Client: A glutamate on one strand of my target lies within reach of both chains of an antibody Fv. The target is a TonB family protein from Methylobacterium.

Target sequence: MRAWLSDLVTRIDAADRAQRGSGTARGGGTVLVHVQIGPDGAVQSAEIEQSSGSPKLDQRALRALQGISPTSAPPPALLSGDGIVDLSIPVELGH

Starting Fv: VH: EVQLLESGGDLIQPGGSLRLSCAASGVTLSKYSMSWVRQAPGKGLEWVSIIMKSGSKGYADSVKGRFTISRDNSKNTLYLQMHSLRAEDTAVYYCARLPPRPDEDVWGKGTTVTVSS VL: DIVMTQSPSFLSASVGDRVTITCRASQGLILIVAWYQQKPGKAPKLLIQANDKLNSGVPSRFSGSGSGTEFTLTISSLQPEDFATYYCQQEFIRPWTFGQGTKVEIK

Backbone model:
Amino acid sequence: MRAWLSDLVTRIDAADRAQRGSGTARGGGTVLVHVQIGPDGAVQSAEIEQSSGSPKLDQRALRALQGISPTSAPPPALLSGDGIVDLSIPVELGH
Amino acid sequence: EVQLLESGGDLIQPGGSLRLSCAASGVTLSKYSMSWVRQAPGKGLEWVSIIMKSGSKGYADSVKGRFTISRDNSKNTLYLQMHSLRAEDTAVYYCARLPPRPDEDVWGKGTTVTVSS
Amino acid sequence: DIVMTQSPSFLSASVGDRVTITCRASQGLILIVAWYQQKPGKAPKLLIQANDKLNSGVPSRFSGSGSGTEFTLTISSLQPEDFATYYCQQEFIRPWTFGQGTKVEIK
């Protein structure tokens, strides 16, 4: 369970790093993103739940989440009754 | 002044149905994620359901399949439709803006649902 | 579901005391925790959001800290109006879950 969550956070960070050469938004901020992950580990949806106040930072956060490769199958304890892991992820983007 | 006012709580037999309402003033509900939270007598808080500004919905496993959250934007009102009620659903039901926006905390006063034979 | 376990469940303290309440998550990486205060017959009131961000209008004697699995609410100098029940809530993995509560009473 902890390993699966750590892997997810690592994948998000790696996806953000991969986009850095294309123009990193200035200033730090937190974007709250609603993310649903299916039983196959694939991101099924990602949407802004709470904006950072910067459209560039918001878009960077969405691209990071949409760009991760599927995780391993989520642990059963994290699945809701309909087989979805439903997360509110604070994406902290540095300077 | 932001105000949330719940109504529709009642005494009902197991297996019955109720619809709770949460009327909002001073805030446009469609601009925020809104949640229902309940508290059984003498017990702690339990998150029940969310509707996000996108319209996406979430439920606690204990109510999934029995409860439906919805929002009527023209009436600025949040609903919780409850079916197949059980004794364990007995609680005060609050509507709230959850997750909260920075520096804003808005809860209703609650409405009481009692499920007993 | 993520279980949030508060410690202690009950606390007796005097005005002026430093009070610390801990909240431990059953999973190893919880990114977002909030703290609420509730008085009898009232709706909960947000104190701390996003682990350590003091909500507007909340006295500065309240502070939050922690990450991963352990989160702490601290009241630096307890006041008469602070006798209440306190709840932590994880807002990271749905279904969102509250701790069982910590009742703070006057000694």

How does the Fv sit?

Consultant: That glutamate is Glu49, numbering each chain sequentially and marking antibody residues HC or LC. It forms a salt bridge with LC Arg94, while the backbone of CDR-L3 hydrogen-bonds to target Asp86 and Ser88. Structures and outcomes alike are computed, so every effect on binding is a prediction, not an experimental measurement.

Client: What does the first trial, HC Ser33Asn + LC Arg94Tyr, do?

Consultant: It ranks lower than the starting design, our baseline, and has no reliable pose. HC Ser33 only grazes Glu49, but LC Arg94 pairs with both Glu49 and Asp86 and rests against His34. Losing its charge is a plausible cause, though two positions change together.

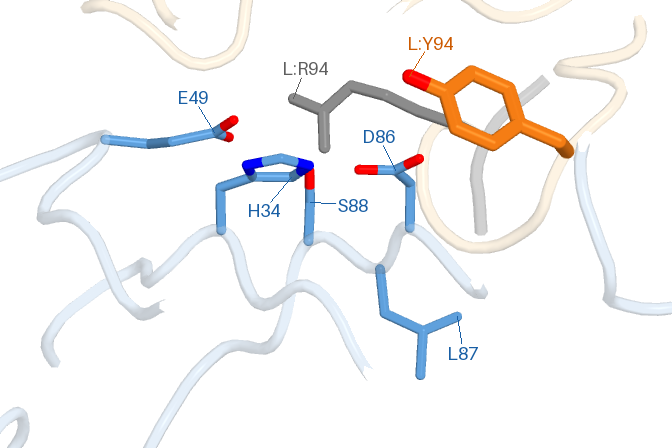
LC Arg94Tyr near His34, Glu49 and Asp86, with the old side chain gray, the new one orange and target residues blue. Here and below, any dashes link polar atoms that lie close in one sampled model; the text follows the consensus of the predictions, so the two can differ.

Client: And LC Arg94Gln alone?

Consultant: That is predicted to destabilize the complex, again leaving the pose uncertain. Glutamine can hydrogen-bond but cannot form salt bridges, which suggests that this acidic patch favors a positive charge.

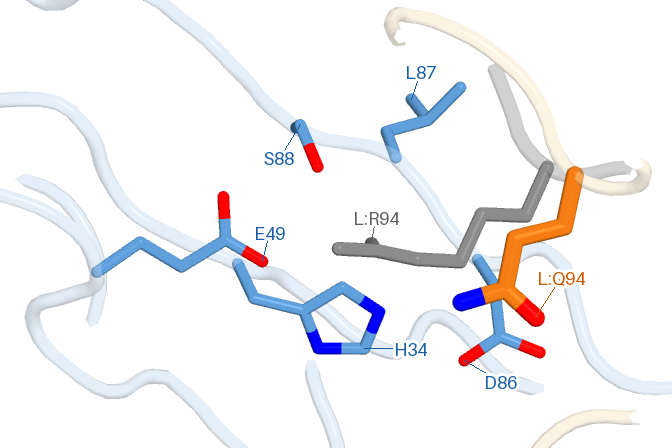
LC Arg94Gln beside target His34, Glu49 and Asp86.

Client: How about HC Glu104Met + LC Phe92Val?

Consultant: The pair ranks lower, with no dependable placement. HC Glu104 has no lasting target contact, whereas LC Phe92 lies against Leu5 and Ile89 and makes a backbone hydrogen bond to Ser88. Valine may be too small for that hydrophobic surface, but its effect is not isolated.

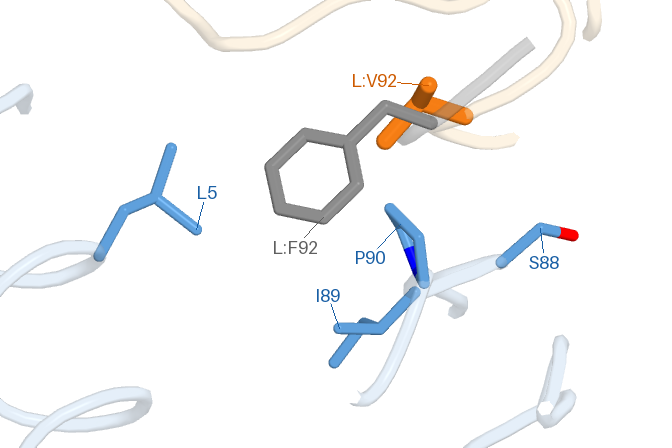
LC Phe92Val with target Leu5, Ser88, Ile89 and Pro90.

Client: What about HC Ser56Thr?

Consultant: It is predicted to stabilize the complex and becomes the baseline. Serine in this CDR-H2 position hardly reaches Glu47. Threonine hydrogen-bonds to it and packs against His34, probably because the extra methyl adds surface and orients the hydroxyl. LC Arg94 also gains a hydrogen bond to the Leu87 backbone.

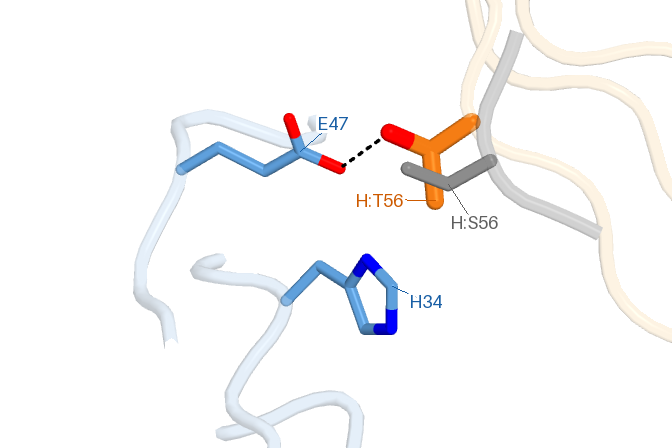
HC Ser56Thr next to target His34 and Glu47.

Client: On that baseline, what comes of HC Pro100Thr + LC Glu91Thr?

Consultant: The design ranks far lower and cannot be placed with confidence. HC Pro100 only brushes Gln50, and LC Glu91 only brushes Ser88, so direct contacts explain little. Either residue may help shape its CDR3 loop.

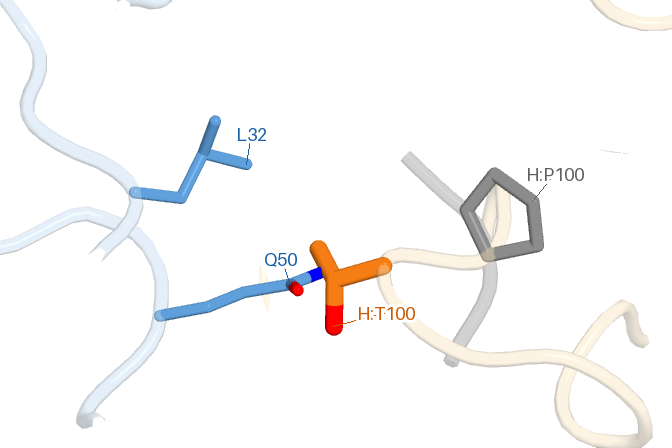
HC Pro100Thr near target Leu32 and Gln50, with the variant laid onto the baseline's pose.

Client: And in CDR-L1, LC Gly28Thr + LC Leu31Ile?

Consultant: They are predicted to destabilize the complex strongly, and no clear pose emerges. LC Gly28 skims Met1 and Arg2, and LC Leu31 rests on Pro90. Both replacements branch close to the backbone, which might strain the loop.

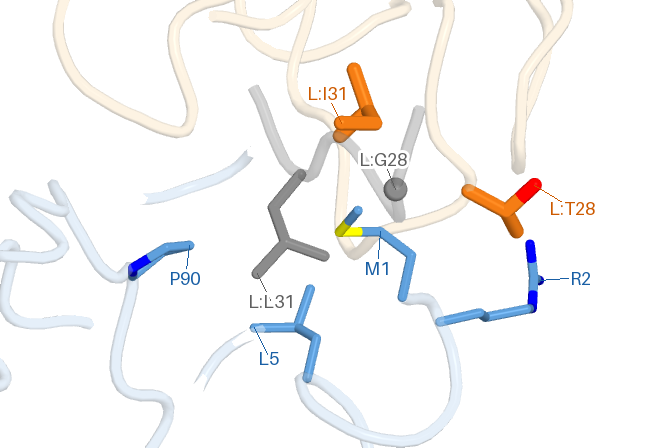
LC Gly28Thr + LC Leu31Ile near target Met1, Arg2, Leu5 and Pro90, with the variant superimposed on the baseline's pose.

Client: What happens with HC Pro99Gln + HC Pro102Asn?

Consultant: This ranks higher, and both are carried forward. HC Pro99 packs on Leu32 and Glu49, HC Pro102 has no steady contact, and their replacements merely graze Gln50. The gains are next door: HC Pro100 now meets Leu32, and HC Arg101 meets Thr30 and Leu32. Removing two prolines may let CDR-H3 settle against that strand.

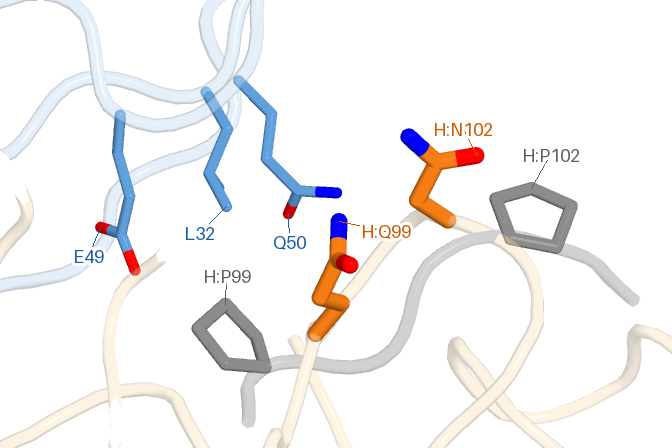
HC Pro99Gln + HC Pro102Asn with target Leu32, Glu49 and Gln50.

Client: How does LC Leu29Ile fare?

Consultant: It ranks below the baseline. Leucine contacts Leu5 and Ser6 on the target helix, while isoleucine shifts toward Met1 and Arg2, keeping Leu5. Despite some new heavy-chain contacts, HC Arg101 loses Thr30 and Leu32, and HC Thr56 loses His34. The altered branching may nudge the whole Fv.

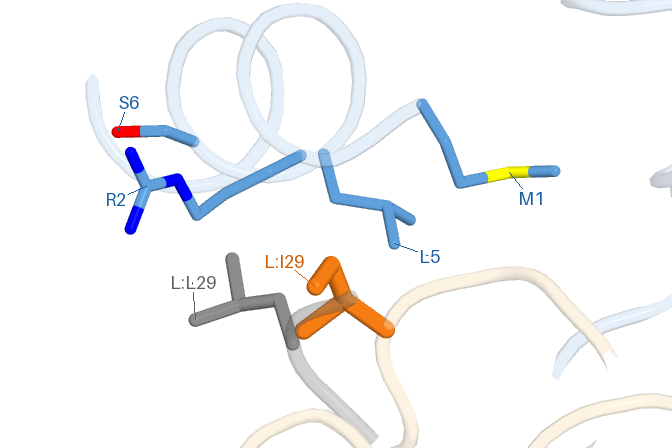
LC Leu29Ile against target Met1, Arg2, Leu5 and Ser6.

Client: And HC Lys53Pro + HC Arg101Leu?

Consultant: Together they are predicted to stabilize the complex, giving a new baseline. HC position 53 stays at the fringe of Ile48 and Glu49. HC Leu101 keeps arginine's packing on Thr30 and Leu32 and its backbone hydrogen bond to Gln50, and trades Pro90 for packing on Gln50. Leucine plausibly suits this uncharged patch, though neither substitution is tried alone. HC Ser33 gains a hydrogen bond to the Glu49 backbone, while LC Arg94 loses its Asp86 salt bridge and its bond to Leu87.

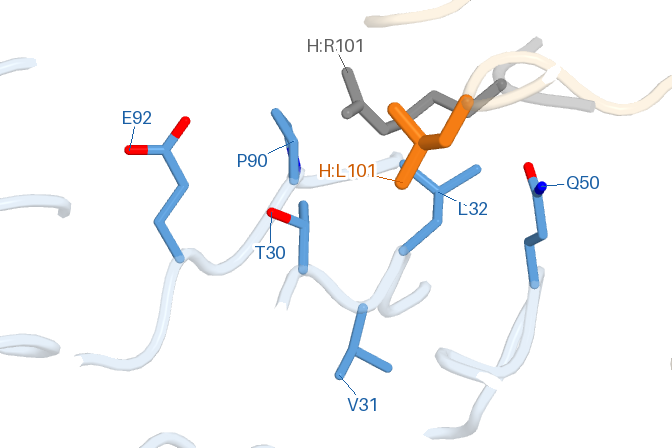
HC Arg101Leu among target Thr30, Leu32, Gln50 and Pro90.

Client: What does LC Trp96His do?

Consultant: It ranks about level, so tryptophan stays. Histidine keeps the hydrogen bond to Ser88 but gives up packing on Glu49 and Ser88, suggesting that the larger ring is dispensable.

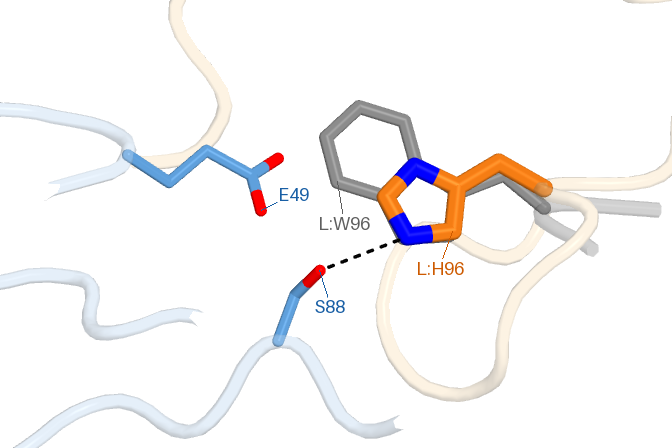
LC Trp96His beside target Glu49 and Ser88.

Client: And HC Pro100Phe?

Consultant: That substitution is predicted to destabilize the complex. Phenylalanine still touches Leu32 and adds a backbone hydrogen bond to Gln50. However, LC Leu31 loses Pro90, and LC Phe92 loses its packing on Ser88 and Ile89, so the bulk may push the light chain away.

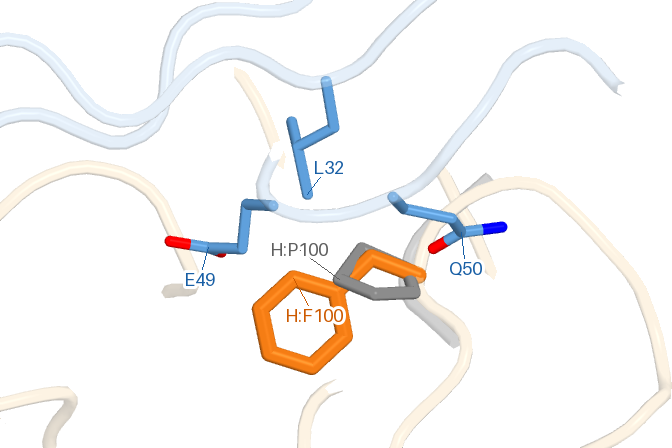
HC Pro100Phe with target Leu32, Glu49 and Gln50.

Client: How about HC Glu104Met + LC Ile93Tyr?

Consultant: That ranks much lower. HC position 104 has no steady contact either way, and tyrosine keeps isoleucine's contacts with Leu78 and Leu87 while adding Val85. HC Ser33, HC Gln99 and HC Pro100 all lose packing, although HC Asn102 gains a hydrogen bond to Glu49. The methionine might disturb CDR-H3 indirectly.

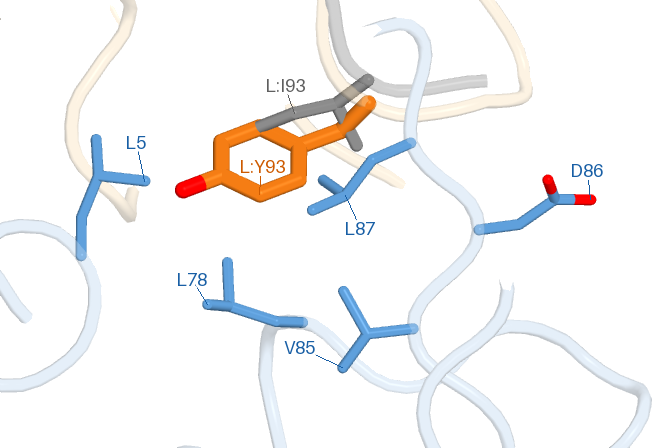
LC Ile93Tyr near target Leu78, Val85 and Leu87.

Client: What if the pair is LC Ile30Leu + LC Ile93Tyr?

Consultant: Predicted stability falls. Tyrosine again covers Leu78 and Leu87. LC Leu30 reaches Leu5, which isoleucine does not steadily touch, but LC Leu31 comes off Pro90. A rearranged CDR-L1 may cost more than the new contact brings.

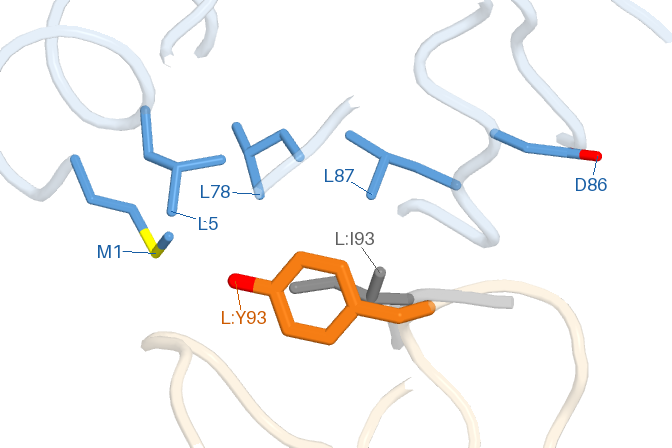
LC Ile93Tyr with target Leu5, Leu78 and Leu87.

Client: And HC Lys31Asp + LC Ile93Tyr?

Consultant: The ranking is essentially unchanged, and the baseline stays. Neither residue at HC position 31 holds a target contact, and tyrosine retains Leu78 and Leu87. Tyrosine therefore seems tolerable, which points to its partners in the previous two trials, although it is never tried alone.

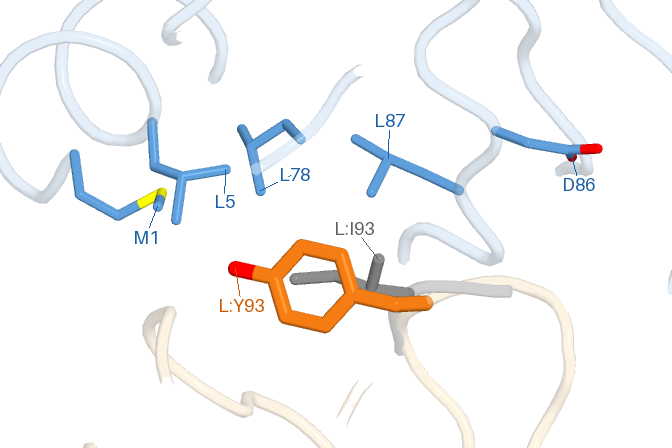
LC Ile93Tyr against target Leu78, Asp86 and Leu87.

Client: What about HC Ser33Gly + LC Ile93Thr?

Consultant: They are predicted to destabilize the complex substantially. Glycine makes backbone hydrogen bonds with Glu49 and Gln50 but lacks serine's packing on Glu49. Threonine keeps Leu87 and loses Leu78, while LC Phe92 loses Ile89 and Pro90. A smaller, polar side chain probably suits the two leucines poorly, though the glycine may contribute.

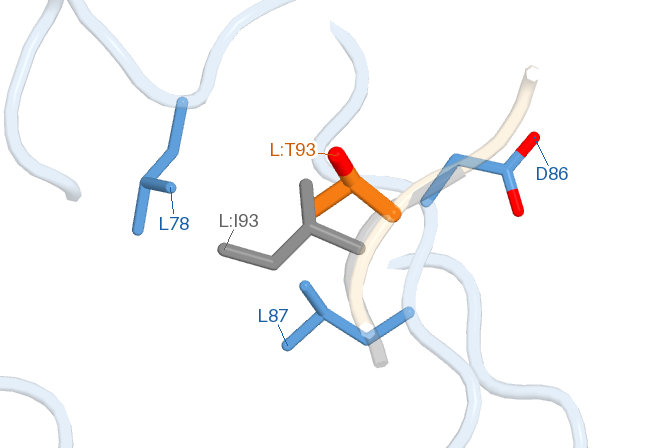
LC Ile93Thr near target Leu78, Asp86 and Leu87.

Client: And LC Leu31Tyr + LC Arg94Asp?

Consultant: This variant ranks lower. Tyrosine contacts Val9 in place of Pro90. Aspartate keeps the backbone hydrogen bond with Asp86 but loses His34 and the Glu49 salt bridge, and it brings a negative charge close to Asp86. That fits the other replacements of this arginine, though the tyrosine may also matter.

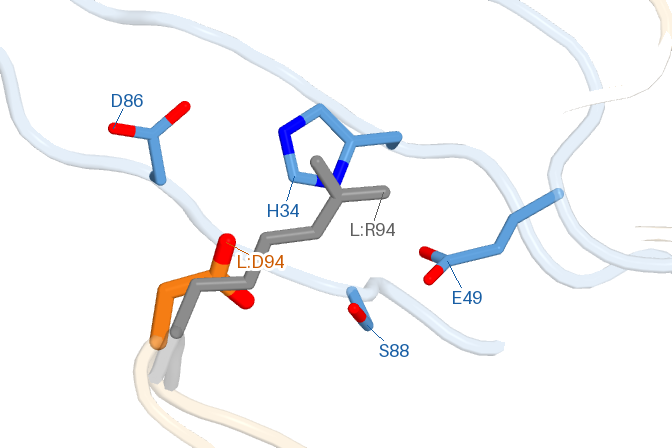
LC Arg94Asp with target His34, Glu49 and Asp86.

Client: Which design is best overall?

Consultant: The one carrying HC Lys53Pro + HC Ser56Thr + HC Pro99Gln + HC Arg101Leu + HC Pro102Asn, with the light chain unchanged. It ranks far higher than the start and has a confidently modeled interface.

Final Fv: VH: EVQLLESGGDLIQPGGSLRLSCAASGVTLSKYSMSWVRQAPGKGLEWVSIIMPSGTKGYADSVKGRFTISRDNSKNTLYLQMHSLRAEDTAVYYCARLQPLNDEDVWGKGTTVTVSS VL: DIVMTQSPSFLSASVGDRVTITCRASQGLILIVAWYQQKPGKAPKLLIQANDKLNSGVPSRFSGSGSGTEFTLTISSLQPEDFATYYCQQEFIRPWTFGQGTKVEIK

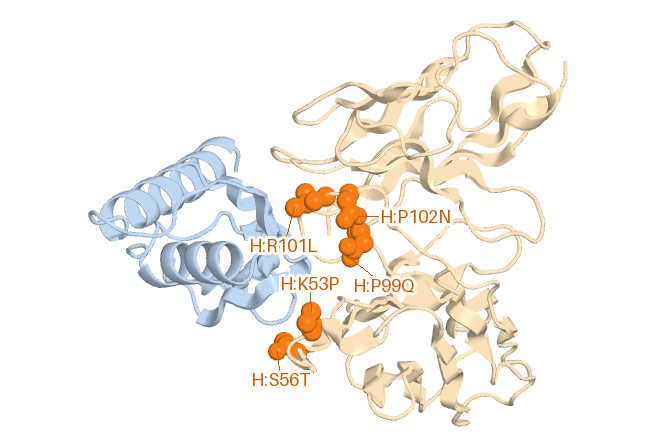
The final complex, with the target pale blue, the binder pale orange and side chains that differ from the start as orange spheres.

Client: So what does this target want from a binder?

Consultant: The predictions favor a positive charge at LC Arg94, facing Glu49 and Asp86, and hydroxyls at HC Ser54 and HC Thr56 for Glu47 and at HC Ser33 for the Glu49 backbone. They favor hydrophobic cover elsewhere: LC Phe92 over Leu5, Ile89 and Pro90, isoleucine or possibly tyrosine at LC position 93 for Leu78 and Leu87, and HC Leu101 over Thr30 and Leu32. CDR-L3 keeps its backbone bonds to Asp86 and Ser88. CDR-H3 fares better without the prolines at 99 and 102 but with the one at 100.

They argue against neutral or acidic replacements of LC Arg94, bulk at HC position 100 and isoleucine at LC position 29. With less certainty, since the substitutions come in pairs, they also disfavor shrinking LC Phe92 or LC Ile93, or moving LC Leu31 off Pro90.